Designing a minibinder against a TetR family regulator

How can a small protein cover a largely helical surface where oily side chains lie among polar and charged ones? Methionine, leucine and phenylalanine favor burial, while neighbouring lysine, arginine and glutamate need water or a polar partner. That is the problem posed by this site on a TetR family transcriptional regulator from Bacteroidota.

Target sequence: MARNKAFEPEERLEKAKCLFWQKGYNATSMQDLVETMGLNRGSIYDTYGDKHTLFLQCLRSYTEGMFEDYRKVAEETKSPMKAIEKIIKKAAARTVEEERTCLGVKSTFELGSVDGEVHAILKENTNNLTTLLKDLLKKAQKAEEISGKRDPGMLANFIVSNFTGFWQTFLVYGDGEQVDLQAEFLIKSIKK

Starting binder sequence: SDFSDYSFLFESFKYKDKDGDENIAFFAFFFDKDGKLVAFASGRYSKKDKEFYDLSLEFYDDN

The 63-residue binder meets the site with its strands and loops. Below, residues numbered up to 63 are the binder's, and those above 100 are the target's. All structures and outcomes here are computed predictions, not measurements. Each step mutates the baseline, meaning the best design so far, and is compared with it.

1. How does the variant with F to A at position 52 compare with the baseline in affinity? It is predicted to fall far short. F52, on the fourth strand, lies against target L181, E184, F185 and K188. With alanine, the binder cannot be placed reliably, which suggests that a methyl group is too small to replace the ring.

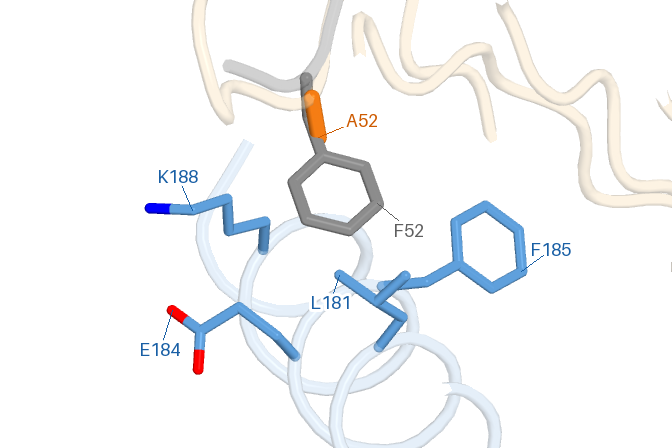
F to A at position 52, overlaid on the earlier pose, with the old side chain gray, the new one orange and target L181, E184, F185 and K188 blue. In every panel, a dashed line is a polar contact in that particular model; the discussion ignores those that don't recur across predictions.

2. Would G to L at position 43 make the binder better? Probably not; it looks far worse in the prediction. G43, on the third strand, only grazes target F185, and the leucine variant finds no convincing fit. Having no side chain here may be what lets the strand approach the helix.

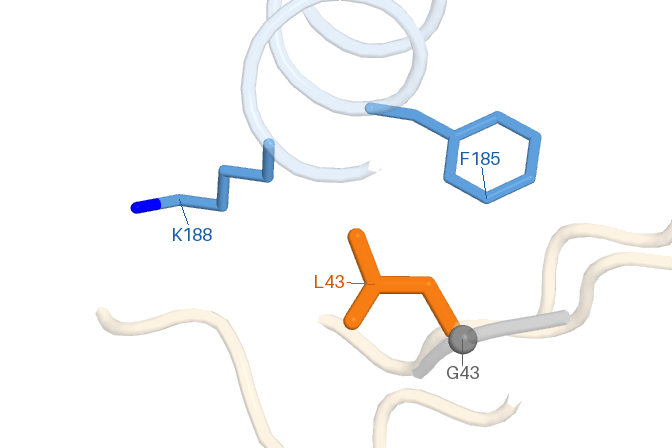
G to L at position 43, with target F185 and K188.

3. How does F to L at position 10 change binding? It erodes predicted binding. F10, on the first strand, rests on target Q182 and F185. Leucine keeps Q182 but exchanges F185 for G165, while binder A41 and F59 both lose target F158. A new hydrogen bond from S12 to target Q178 apparently cannot repay the lost aromatic packing.

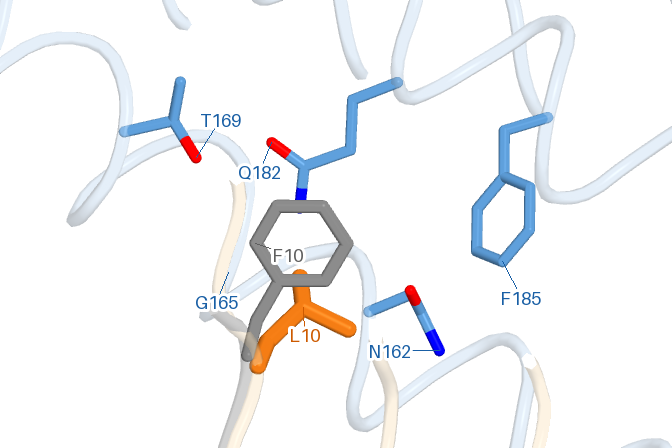
F to L at position 10, with target N162, G165, T169, Q182 and F185.

4. Could F to S at position 3, with G to P at position 43, cost the binder some grip? Yes, the modelled grip loosens sharply. Loop residue F3 covers target T126, V160 and S161, and G43 skims F185, but the variant's placement is uncertain. Proline may distort the strand, though its effect cannot be separated from the serine's.

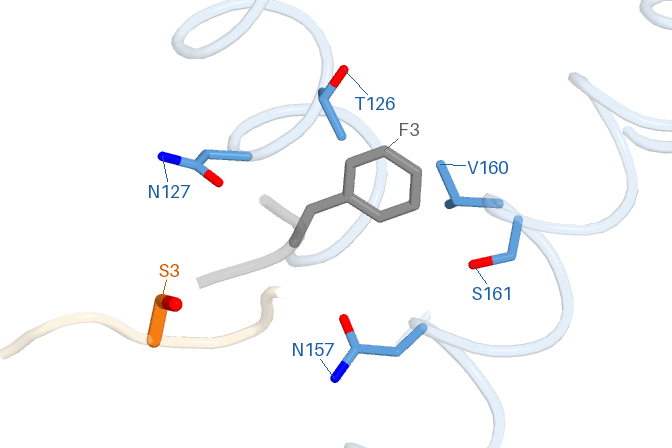
F to S at position 3, overlaid on the earlier pose, with target T126, V160 and S161.

5. Does the variant with F to P at position 3 hold on more tightly? Seemingly yes, by prediction, and it becomes the baseline. Proline keeps target T126 and trades V160 and S161 for T130, while binder A41 loses target F158. These contacts do not readily explain the gain; proline may help by stiffening the loop.

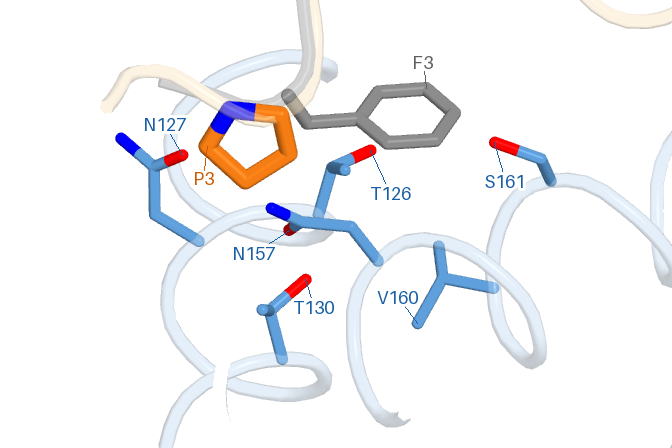
F to P at position 3, with target T126, T130, V160 and S161.

6. Does binding get worse or better with K to I at position 14 and F to S at position 30? Much worse, the prediction says. K14 just brushes target Q178, and isoleucine makes no lasting contact. F30, on the second strand, nestles against target M154, N157, F158 and S161, whereas serine hardly reaches F158 and S161. Binder Y6 and V38 also lose M154. Uncovering this patch is the likelier cause, though neither mutation is isolated.

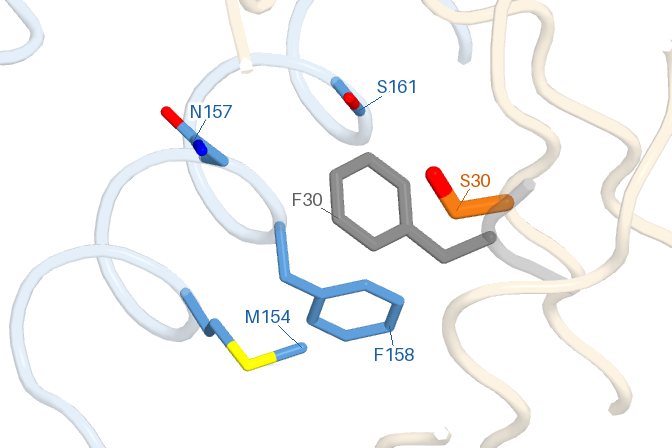
F to S at position 30, with target M154, N157, F158 and S161.

7. How does the variant with P to A at position 3 and F to L at position 30 compare with the baseline? Its computed affinity falls well below it. P3 meets target T126 and T130, and F30 covers the patch around F158, but the variant yields no dependable arrangement. A looser loop, the missing ring or both could be responsible.

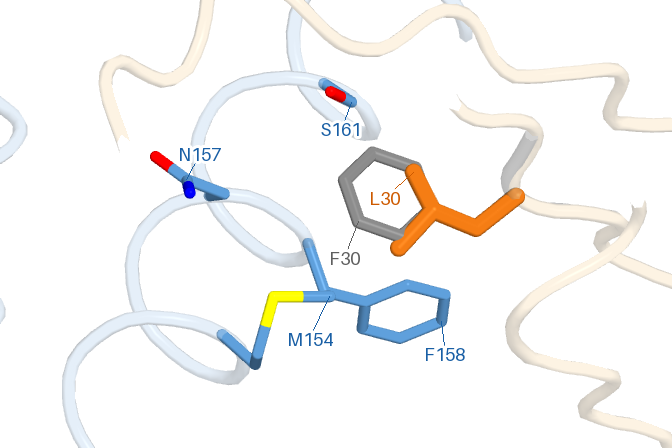
F to L at position 30, overlaid on the earlier pose, with target M154, N157, F158 and S161.

8. Would P to F at position 3, with K to P at position 14, improve the binder? Probably not; it is predicted to be far worse. F3 regains target V160 and S161 in place of T130, and P14 leans on Y173 where lysine brushed Q178. However, S12 loses its hydrogen bond to Y173, and F59 loses F158. The variant amounts to the starting design with P14, so it surrenders the earlier gain and may also disturb the first strand, since proline lacks a backbone NH.

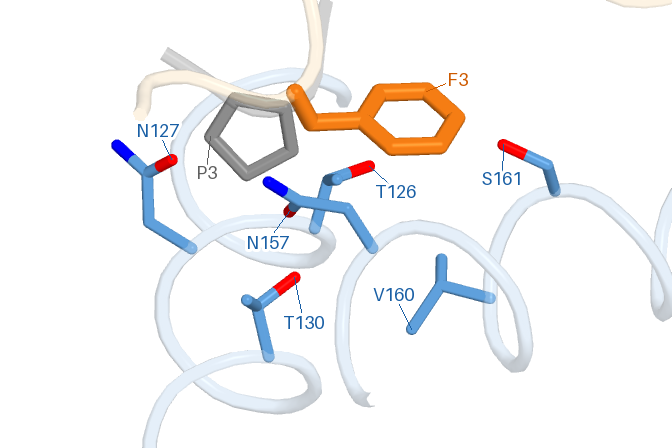
P to F at position 3, with target T126, T130, V160 and S161.

9. What does L to V at position 55 do to binding? It severely erodes computed binding. L55 extends from a loop to target F185 and K188, and with valine no trustworthy complex emerges. The shorter side chain, branched next to the backbone, may give up packing that this baseline depends on.

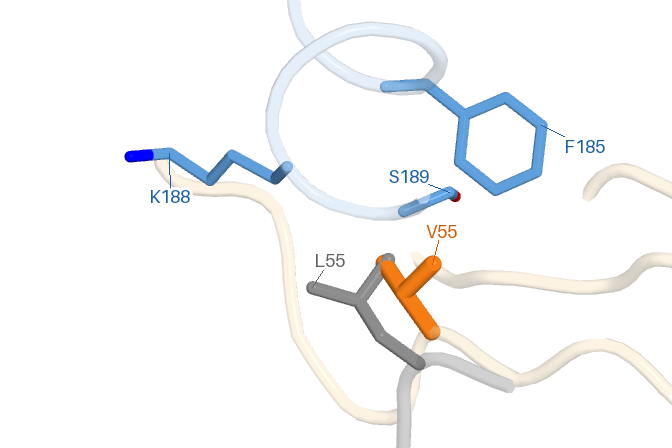
L to V at position 55, overlaid on the earlier pose, with target F185, K188 and S189.

10. Could A to Y at position 41, with F to L at position 52, weaken the binder's hold? Yes, the predicted hold weakens greatly. A41 and F52 both touch target F185, with F52 also spanning L181, E184 and K188. The variant has no clear position on the target. Tyrosine may crowd the interface or leucine may underfill it; this step cannot say which.

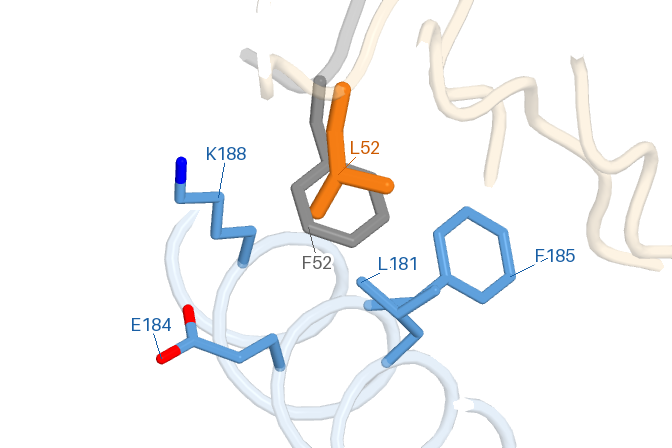
F to L at position 52, with target L181, E184, F185 and K188.

11. Does the variant with A to I at position 39 grip the target more tightly? Seemingly yes, as modelled, and I39 joins P3 in the baseline. On the third strand, alanine scarcely reaches target F158, while isoleucine presses against both M154 and F158. It probably fills spare hydrophobic space, outweighing the loss of binder F59's contact with F158.

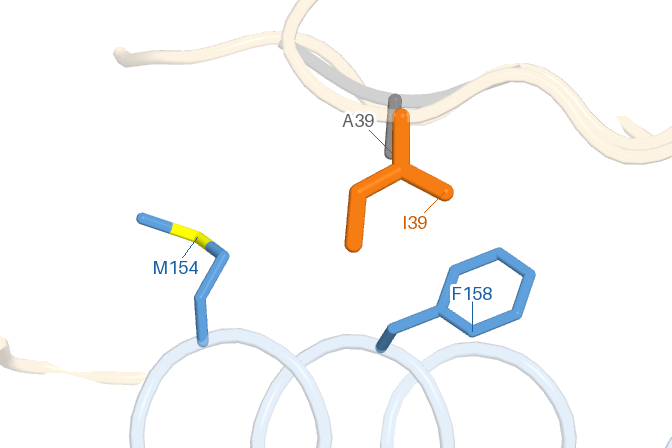
A to I at position 39, with target M154 and F158.

12. Is binding worse or better with F to N at position 8 and F to D at position 30? It is expected to be much worse. F8, on the first strand, covers target F158, S161 and N162, but asparagine keeps only S161. D30 retains just F158 from the ring's former patch, and Y6 loses M154. Together the mutations put polar groups, one charged, beside an oily surface, where shedding their water is probably costly.

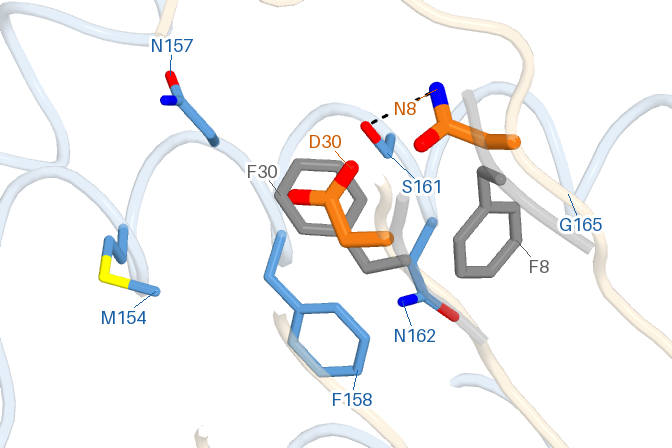
F to D at position 30 and F to N at position 8, with target M154, N157, F158, S161 and N162.

13. How does the variant with F to S at position 8 and L to G at position 55 measure up to the baseline? Its predicted affinity falls short. Serine leaves target F158 and N162 and only skims S161; glycine leaves F185 and K188 and only grazes K192. Binder F10 shifts from Q182 and F185 to S161, N162 and G165, perhaps partly filling the vacancy left by F8 at the expense of its own site.

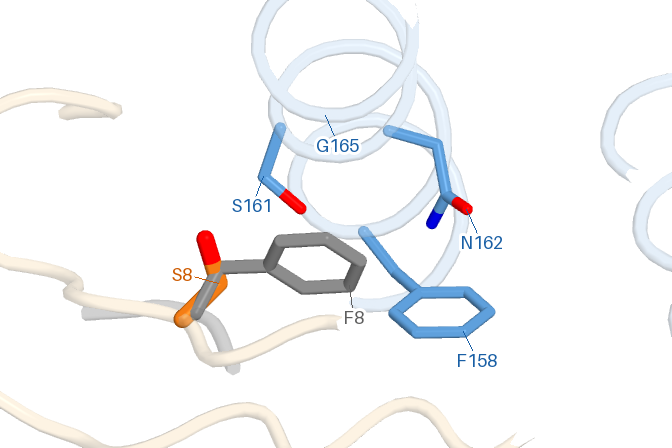
F to S at position 8, with target F158, S161, N162 and G165.

14. Would F to L at position 30, on its own, make the binder better? Probably not; the computed result is far worse. Where F30 sits against target M154, N157, F158 and S161, the leucine variant gives no credible bound structure. Leucine is also hydrophobic, so the ring's size or flatness seems to matter, at least in this baseline.

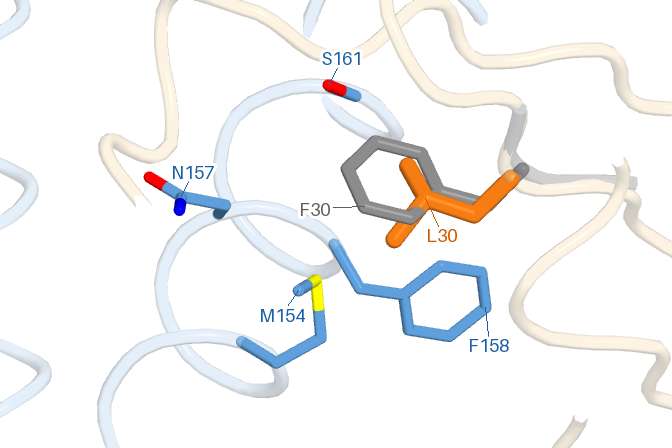
F to L at position 30, overlaid on the earlier pose, beside target M154, N157, F158 and S161.

15. How does P to F at position 3, with F to L at position 30, change binding? It leaves predicted binding about as is, and the baseline stays. F3 touches target T126 without proline's T130 contact. L30 keeps N157 and F158 but loses M154 and S161, and binder A41 regains F158. Set against step 14, F3 appears to make leucine tolerable, although the contacts do not show how. The need for a ring at position 30 thus seems to depend on context.

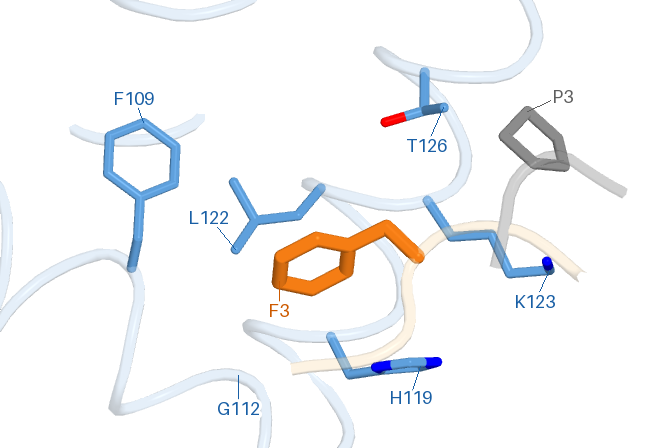
P to F at position 3, with the old binder overlaid on the new pose, near target F109, G112, H119, L122, K123 and T126.

16. Could S to F at position 4, with L to V at position 55, cost the binder some grip? No, the modelled grip tightens, and both mutations enter the baseline. S4 hardly meets target K123, whereas F4 lies along H119, L122 and K123. V55 keeps K188 and K192 and swaps F185 for S189, while P3 loses T130. Given step 9, the new ring is a plausible source of the gain, but F4 is never tested alone, and the baseline has since acquired I39.

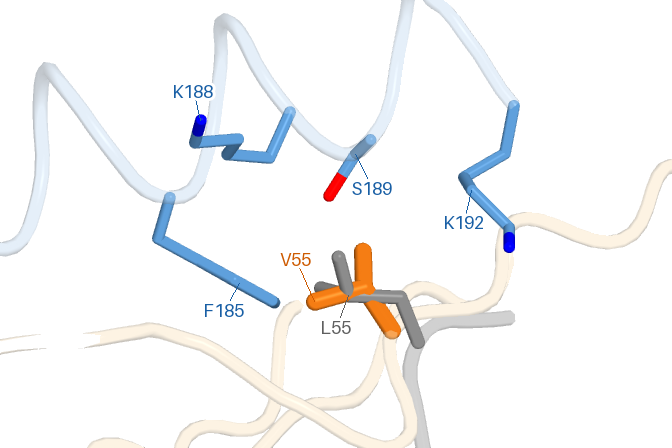
L to V at position 55, with target F185, K188, S189 and K192.

17. Does the variant with F to L at position 30 and A to F at position 41 hold on more tightly? Seemingly not; its predicted grip loosens drastically. In the baseline, F30 covers the patch around target F158 and A41 sits against F185, but the variant's binding mode is unresolved. A ring at position 41 apparently fails to replace the one removed, and may add crowding.

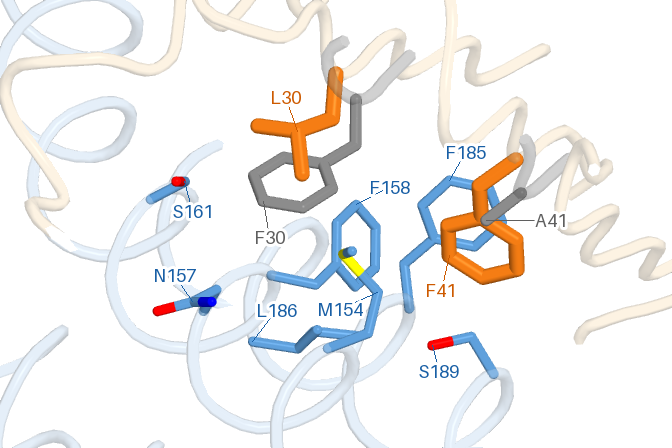
F to L at position 30 and A to F at position 41, with target M154, F158, F185, L186 and S189.

18. Does binding get worse or better with F to V at position 26 and V to F at position 38? Far worse, according to the prediction. F26, on the second strand, spans target L181 and F185; valine keeps only F185, though binder I24 picks up L181. F38 meets M154 as valine did, but Y6 and I39 lose it. V55 trades packing against K192 for a backbone hydrogen bond to it. Thinner coverage at position 26 and crowding around M154 could each contribute.

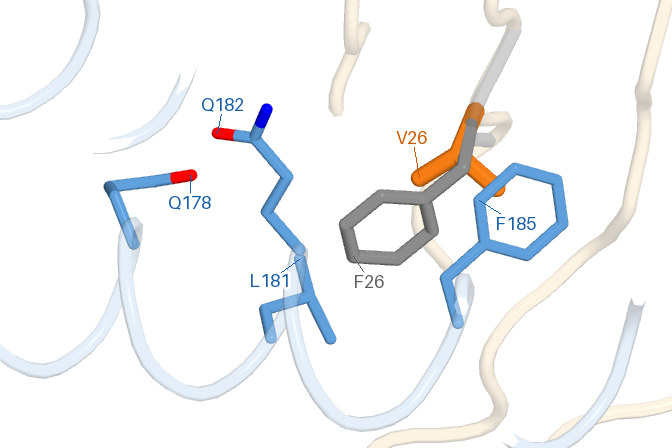
F to V at position 26, with target Q178, L181, Q182 and F185.

The best design overall comes from step 16. It carries F to P at position 3, S to F at position 4, A to I at position 39 and L to V at position 55. It is predicted to bind far better than the start, with a confidently modelled interface.

Final binder sequence: SDPFDYSFLFESFKYKDKDGDENIAFFAFFFDKDGKLVIFASGRYSKKDKEFYDVSLEFYDDN

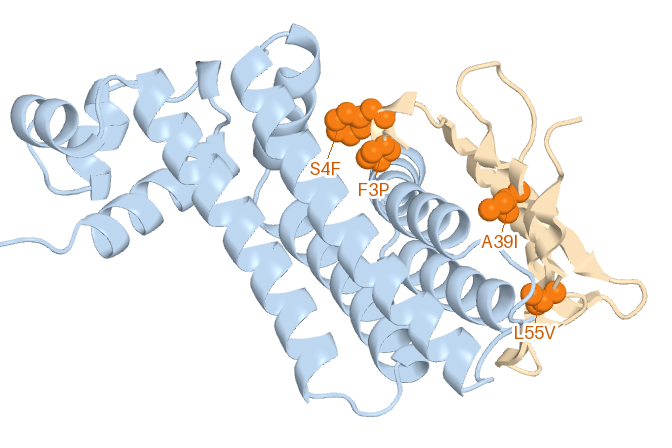
The whole final complex, with the target pale blue, the binder pale orange and side chains that differ from the start as orange spheres.

The predictions favor a broad hydrophobic face over two target patches. Around M154 and F158, binder Y6, F8, F30 and F59 supply rings, with A28, V38 and I39 filling in; isoleucine serves better than alanine at position 39. Around L181 and F185, the rings are F10, F26, Y45 and F52, alongside the small A41 and G43. Single mutations support phenylalanine at positions 10, 30 and 52, although leucine at 30 is tolerated with F3. The evidence for positions 8, 26, 38 and 41 comes only from paired mutations.

At the edges, the favored design has proline at position 3, a ring at position 4 against target H119, L122 and K123, a salt bridge from D2 to K123, and a backbone hydrogen bond from L57 to target R150. Position 55 suits an aliphatic side chain, with valine succeeding only in the company of F4 and I39. The predictions argue against small or polar replacements for the central rings and against leucine at position 43. More tentatively, they discourage bulky rings at positions 38 and 41 and proline within the strands.